# Side-chain swaps in a minibinder against a DUF306 protein

The target is a DUF306 domain-containing protein from Parvularcula marina.

Target sequence: MTGAILLLLTALTASPSDSELVGKWHCEADDGQVEMVLQTDFKSDYTADFDIVATMQLDPDTTGVMNMLAGYDWSISGDTLSMINTGVQLKKFLMNGQTLAEVLGDAEAAKLIEQEVSVGLVEDMAGETQDRIDVLTKTSLVFVSEGDNLVTTCSRK

Starting binder: SEVLEAIKALLRRLWENAPSMSESEKEEFLDQLDEVVEAGGSIDPENLRKIVKILFPWRRFFRRRR

Co-folded model of the target and the binder:
Amino acid sequence: MTGAILLLLTALTASPSDSELVGKWHCEADDGQVEMVLQTDFKSDYTADFDIVATMQLDPDTTGVMNMLAGYDWSISGDTLSMINTGVQLKKFLMNGQTLAEVLGDAEAAKLIEQEVSVGLVEDMAGETQDRIDVLTKTSLVFVSEGDNLVTTCSRK
Amino acid sequence: SEVLEAIKALLRRLWENAPSMSESEKEEFLDQLDEVVEAGGSIDPENLRKIVKILFPWRRFFRRRR
Repeated sequence: MTGAILLLLTALTASPSDSELVGKWHCEADDGQVEMVLQTDFKSDYTADFDIVATMQLDPDTTGVMNMLAGYDWSISGDTLSMINTGVQLKKFLMNGQTLAEVLGDAEAAKLIEQEVSVGLVEDMAGETQDRIDVLTKTSLVFVSEGDNLVTTCSRK
Repeated sequence: SEVLEAIKALLRRLWENAPSMSESEKEEFLDQLDEVVEAGGSIDPENLRKIVKILFPWRRFFRRRR
């Protein structure tokens, strides 16, 4: 067999880790201040789409929620997942379940704030991140940010 | 409007001055925001202040990640 076939499979196909990561996952992460729920789609062309809902409790009376779409280019080297942000779009910004326009009573002010937040998110999320993959099976994915050790825990959808 | 342009300028400064603002610098920033809004008179400064305060932890969070 067997050596020539193994070399061909290694040379011509995505790695076993790449193939296992591909697909849709429901992910969660919480750093004590911000809670994230992510619907992720890692694609076989090494792009990824994330639908992120981030929740922050400012005080007992105030909860902020952002929903955003983020794109990435991804790769795996060893147990390291690398991702380069290719864009982010703010979908919603709610305070206590209300839009900023509802909270402020001023749609023009709300639009201006959302535009500035969108520009700032692009700036803040730009660049490459690296996570250590702790678990990758057909049903489970756990990765840990090398920057701040945030654990993201996922199950396949 | 003049108030909206001032708000835009302040928000731009928030992003330019990076997530490393001290607590006193954050309070000074929020005080400037209050002054701009009170001069204009149409936007509730308490609600705008809360919206802007939410941005500090989110900026710190997203700057390190995705």

All structures and effects on binding described here are computed predictions, not measurements.

## Mutant 1

If the binder takes on Ile54 to Leu and Trp58 to Met, its engagement with the target is predicted to be enhanced. Both positions lie in the binder's third helix, facing hydrophobic target strands. Leu54 keeps target Gly64, Phe93 and Met95 and trades Leu58 for Met56. Met58 covers less than tryptophan did, but stays against target Val34, Met56 and Met66 and adds Ala54. The pair may fit this surface more comfortably. This mutant becomes the working design.

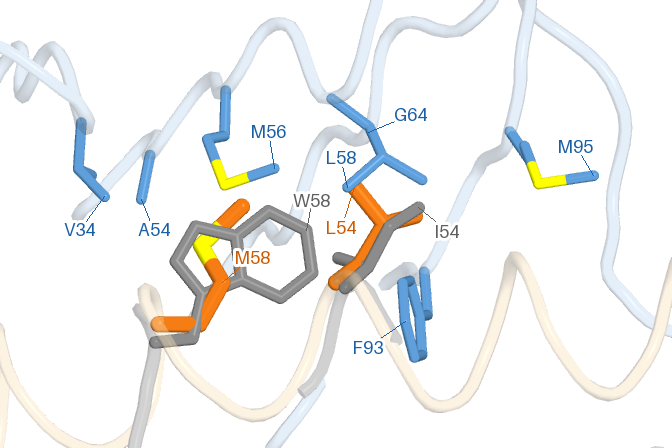
Ile54 to Leu and Trp58 to Met near target Val34, Met56 and Phe93, with old side chains gray, new ones orange and target residues blue. Each close-up shows one of several predicted models, with close polar atoms joined by dashes; only those that persist from model to model count as bonds in the text.

## Mutant 2

In this binder, swapping Lys8 to Arg, Lys53 to Gln and Pro57 to Ile does not appreciably alter predicted binding. Arg8, in the first helix, gains a salt bridge to target Glu116. Gln53 still touches target Leu58, which Ile57 now also reaches. Binder Trp15, however, loses its hydrogen bonds to target Gly120 and Asp124, so gains and losses may cancel. The swaps are not kept.

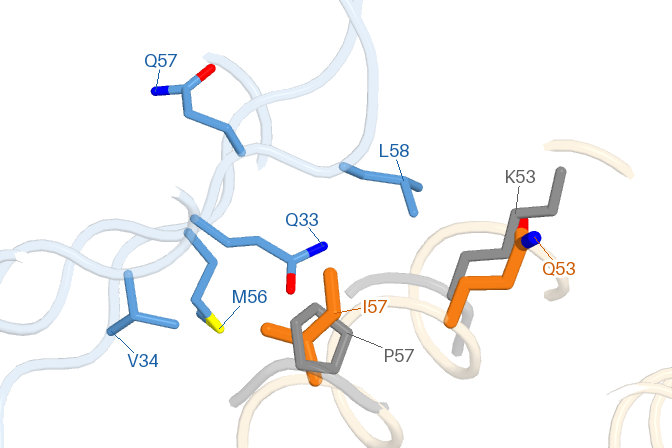
Pro57 to Ile and Lys53 to Gln near target Gln33, Met56 and Leu58.

## Mutant 3

Trp15 to Val with Arg64 to Asp: a much worse binder in the prediction. Trp15 lies along a target helix at Val117 and Gly120, hydrogen bonding to the Gly120 backbone and to Asp124; the small valine reaches only Glu116. Asp64 replaces salt bridges to target Asp31 and Asp148 with a negative charge beside Asp148. Either loss could be costly, and both swaps are dropped.

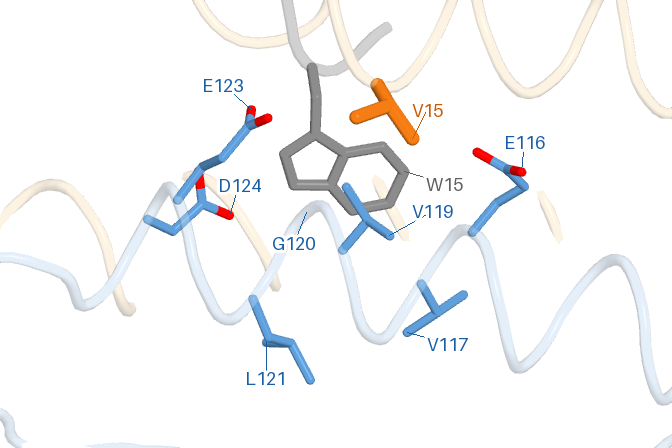
Trp15 to Val near target Glu116, Val117, Gly120 and Asp124.

## Mutant 4

With Asn47 to Val and Lys53 to Phe, the modelled binder appears to bind the target less tightly. Val47 touches target Val103 and Leu104 but cannot form asparagine's hydrogen bond to the Val103 backbone. Phe53, like lysine, meets only target Leu58. The added hydrophobic surface probably does not repay the lost bond, and the working design stands.

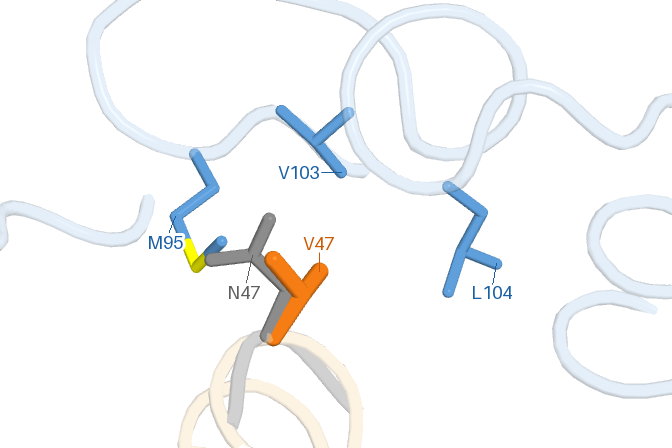
Asn47 to Val near target Met95, Val103 and Leu104.

## Mutant 5

If the binder takes on Ile7 to Arg and Leu54 to Ser, its engagement is expected to be severely impaired. The complex cannot be placed with confidence, so the new contacts are unknown. Ile7 only grazes target Leu112 and Ile113, whereas Leu54 fills the space among target Met56, Gly64, Phe93 and Met95. Serine may be too small there, though arginine near hydrophobic residues could also contribute. Neither is kept.

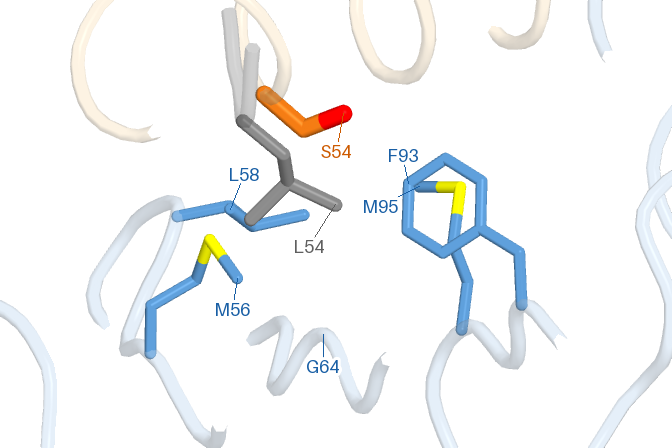
Leu54 to Ser near target Met56, Gly64, Phe93 and Met95.

## Mutant 6

In this binder, swapping Leu55 to Asp and Pro57 to Leu reduces predicted binding. Leu55 rests on target Phe93 and Val117; aspartate loses Phe93 and brings a charge to a nonpolar patch. Leu57 adds target Leu58, as isoleucine did, making Asp55 the likelier cause. Binder Leu11 and Trp15 also lose contacts. The working design is unchanged.

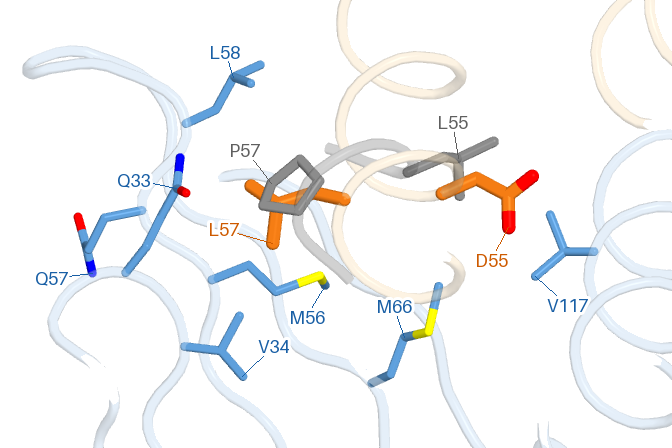
Leu55 to Asp and Pro57 to Leu near target Met56, Leu58 and Val117.

## Mutant 7

Met58 to Lys with Arg66 to Asn: a much worse predicted binder. No reliable bound arrangement emerges. Lysine would put a charge where methionine meets target Val34, Ala54, Met56 and Met66, which is probably unfavorable. The terminal Arg66, which hydrogen bonds to the backbone of target Ala126, is replaced too, so the cause is uncertain. Both swaps are discarded.

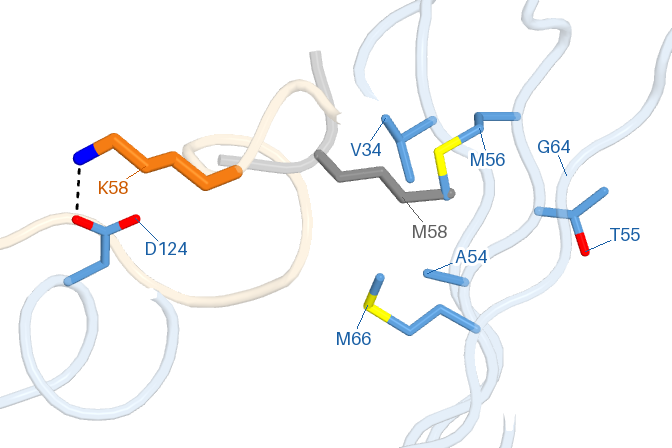
Met58 to Lys near target Val34, Ala54, Met56 and Met66.

## Mutant 8

With Met58 to Pro and Phe62 to Trp, the binder appears in the model to bind far less tightly. Pro58 gives up all of methionine's hydrophobic contacts, only brushes target Gln33, and may distort the helix. Trp62 keeps target Met68, Leu121 and Met125, but exchanges Ile52 and Ala54 for Met66, suggesting that the larger ring sits differently. The mutant is set aside.

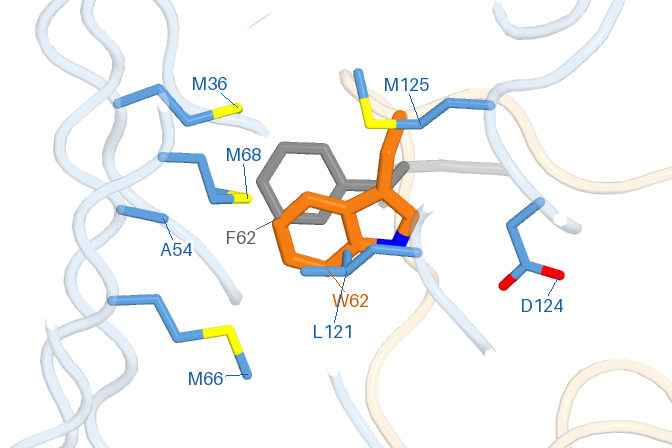
Phe62 to Trp near target Met66, Met68, Leu121 and Met125.

## Mutant 9

If the binder takes on Lys8 to Arg, Glu16 to Arg and Pro57 to Ile, its predicted engagement is enhanced. As in mutant 2, Arg8 forms a salt bridge with target Glu116 and Ile57 reaches target Leu58. This time the binder retains Lys53 and the Trp15 hydrogen bonds. Position 16 makes no lasting contact before or after, although its charge reversal may suit the acidic target. No swap can be credited alone, and all three enter the working design.

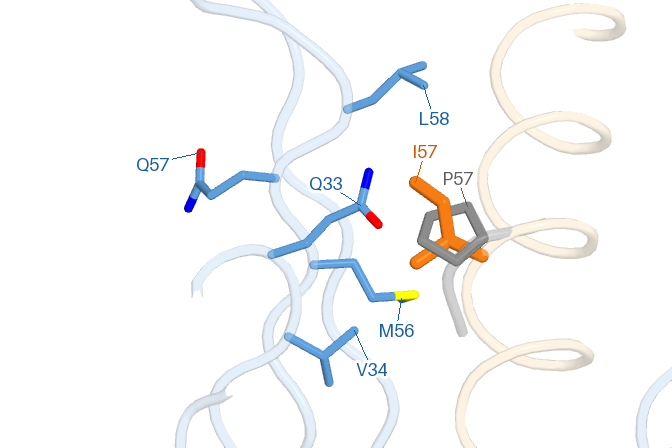
Pro57 to Ile near target Gln33, Met56 and Leu58.

## Mutant 10

In this binder, swapping Leu14 to Val and Trp15 to Arg lowers computed binding. Position 14 has no persistent target contact with either residue. Arg15 forms salt bridges with target Glu116 and Glu123, but loses Val117 and both of tryptophan's hydrogen bonds. Binder Arg8 also loses its bridge to Glu116, perhaps through competition. The swaps are not adopted.

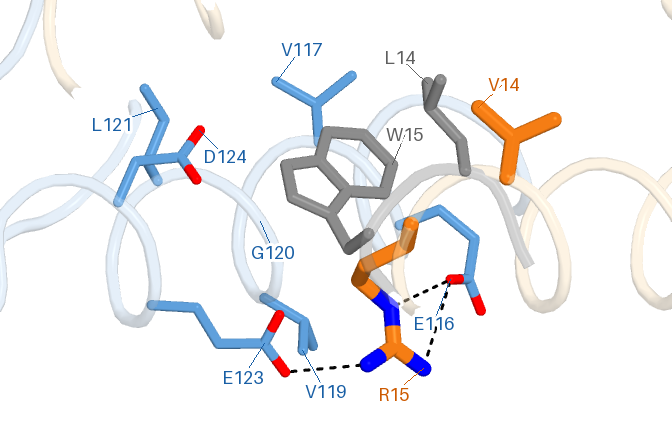
Leu14 to Val and Trp15 to Arg, shown with target Glu116, Gly120, Glu123 and Asp124.

## Mutant 11

Lys50 to Phe, Ile57 to Gln and Arg66 to Lys: a worse binder, as predicted. Phe50 meets the same target residues as lysine: Leu58, Thr62 and Met95. Gln57 trades packing against target Gln33, Met56 and Leu58 for backbone hydrogen bonds, and Lys66 shifts one backbone hydrogen bond from target Glu123 to Asp124. The lost packing at 57 is a plausible cause, as is binder Arg64 losing its bridge to target Asp148. The working design stays.

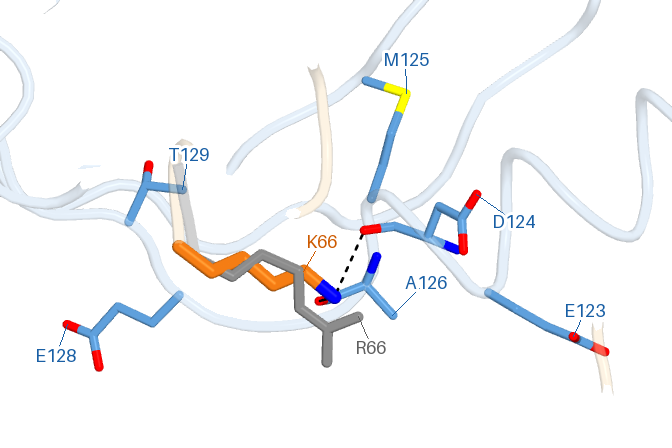
Arg66 to Lys near target Glu123, Asp124 and Ala126.

## Mutant 12

With Leu54 to Glu, Met58 to Ala and Arg63 to His, the modelled binder appears to bind about as tightly. Glu54 keeps leucine's neighbors and adds a hydrogen bond to the backbone of target Gly64, so side-chain length may matter more here than strict hydrophobicity. Ala58 touches only target Met66, and His63 loses the salt bridge to target Asp124. The contacts do not fully explain why these losses are tolerated. The swaps are not carried forward.

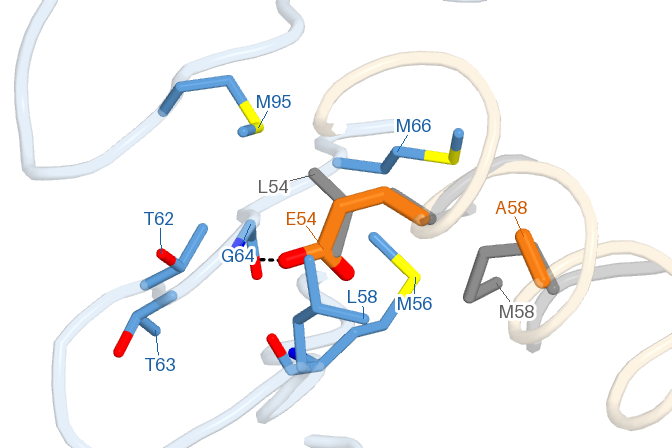
Leu54 to Glu and Met58 to Ala near target Met56, Gly64, Met66 and Met95.

## Mutant 13

If the binder takes on Arg12 to Gln and Leu55 to Ile, its engagement is predicted to be impaired. Gln12 reduces a salt bridge with target Glu116 to a hydrogen bond, while Ile55 keeps target Phe93 and Val117. Binder Arg64 also loses its bridges to target Asp31 and Asp148. Weaker charge pairing may be responsible, though the branching of isoleucine could matter too. Neither swap is retained.

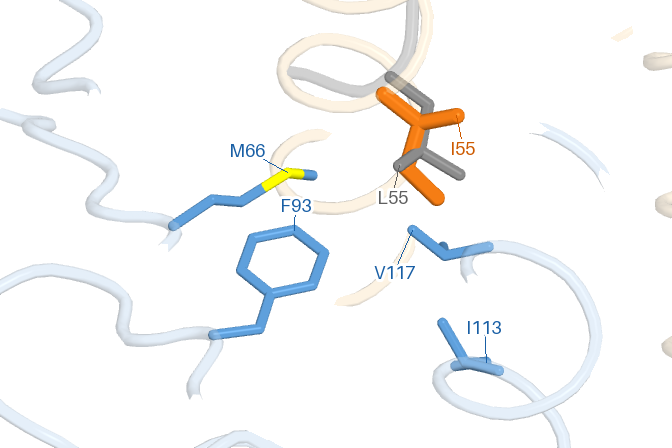
Leu55 to Ile near target Phe93 and Val117.

## Mutant 14

In this binder, swapping Ile7 to Leu, Gln32 to Glu and Ser42 to Thr leaves predicted binding essentially unaltered. Leu7 sits more firmly on target Leu112, and Thr42, in a loop, gains a hydrogen bond to target Asp106. Position 32, in the second helix, stays clear of the target. These peripheral gains seem to count for little, and the working design remains.

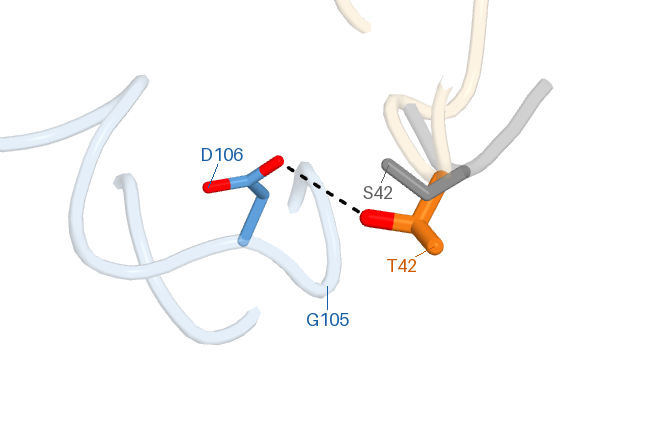
Ser42 to Thr near target Gly105 and Asp106.

## Mutant 15

Trp15 to Arg, Leu54 to Ile and Met58 to Val: a worse binder by prediction. Arg15 again exchanges tryptophan's hydrogen bonds for salt bridges, and binder Arg8 again loses target Glu116. Ile54 adds target Leu58, while the shorter Val58 loses target Val34 and Ala54. The resemblance to mutant 10 points toward Arg15, although the other swaps may contribute. None is kept.

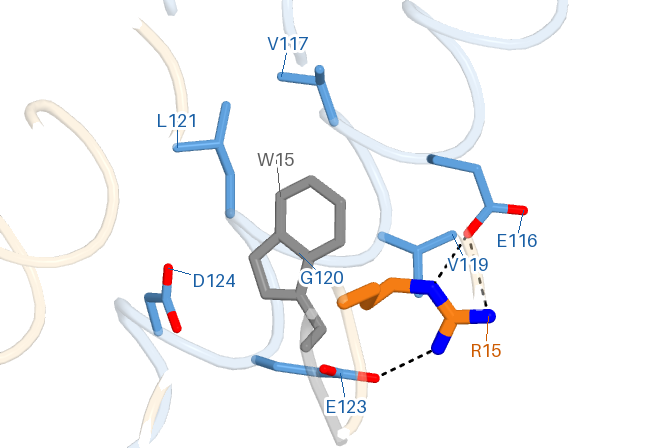
Trp15 to Arg near target Glu116, Val117, Glu123 and Asp124.

## Mutant 16

With Leu55 to Phe, Phe61 to Leu and Phe62 to Met, the modelled binder appears to bind much less tightly. Leu61 loses target Asp31 and Leu150, and Met62 retains only target Met125, losing Met68, Leu121 and Asp124. Phe55 adds target Met66 and Leu100, but its bulk may shift the binder, since Trp15 loses both hydrogen bonds. The rings at 61 and 62 probably supply packing that smaller side chains cannot. All three swaps are dropped.

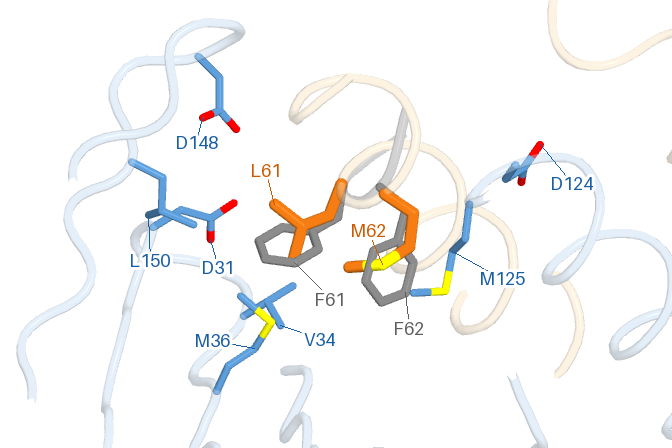
Phe61 to Leu and Phe62 to Met near target Val34, Met36, Met125 and Leu150.

## Mutant 17

If the binder takes on Trp15 to Arg and Lys53 to Gln, its engagement is expected to be impaired. Gln53 keeps the contact with target Leu58. Arg15 once more pairs with target Glu116 and Glu123 at the expense of Val117 and the hydrogen bonds to Gly120 and Asp124. Every mutant carrying Arg15 falls behind, suggesting that salt bridges cannot replace the indole ring here. The working design is unchanged.

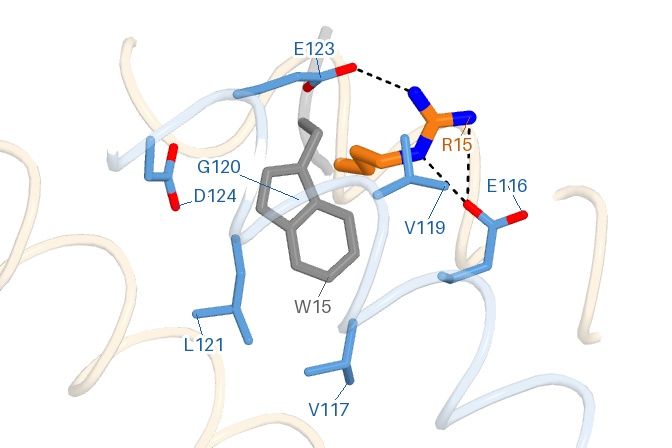
Trp15 to Arg near target Glu116, Gly120, Glu123 and Asp124.

## Final design

The best design is mutant 9, which differs from the start by Lys8 to Arg, Glu16 to Arg, Ile54 to Leu, Pro57 to Ile and Trp58 to Met. It is predicted to bind far better than the starting binder, with a confidently modelled interface.

Final binder: SEVLEAIRALLRRLWRNAPSMSESEKEEFLDQLDEVVEAGGSIDPENLRKIVKLLFIMRRFFRRRR

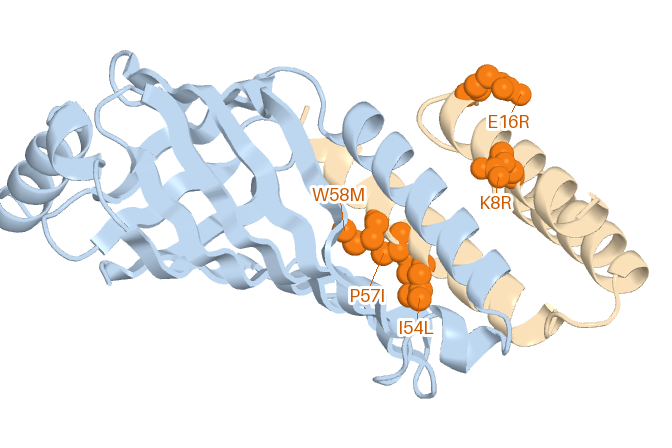
The final complex, with the target pale blue, the binder pale orange and side chains that differ from the start as orange spheres.

## What the target wants from a binder

The predictions favor a hydrophobic third helix against the target's strands and neighboring helices: Ile51 and Leu55 on target Phe93, leucine or a similarly long side chain at 54, isoleucine at 57, methionine at 58, and phenylalanines at 61 and 62. In the first helix they favor Trp15, which both packs and hydrogen bonds around target Gly120. Asn47 adds a hydrogen bond to the target backbone.

Around this core, the acidic target appears to suit positive charge, with Arg8 and Arg12 facing target Glu116 and Arg64 facing target Asp31 and Asp148. The predictions argue against valine or arginine at 15, serine at 54, aspartate at 55 or 64, lysine or proline at 58, and replacing the rings at 61 and 62. Because every mutant combines swaps, these preferences for individual positions remain inferences.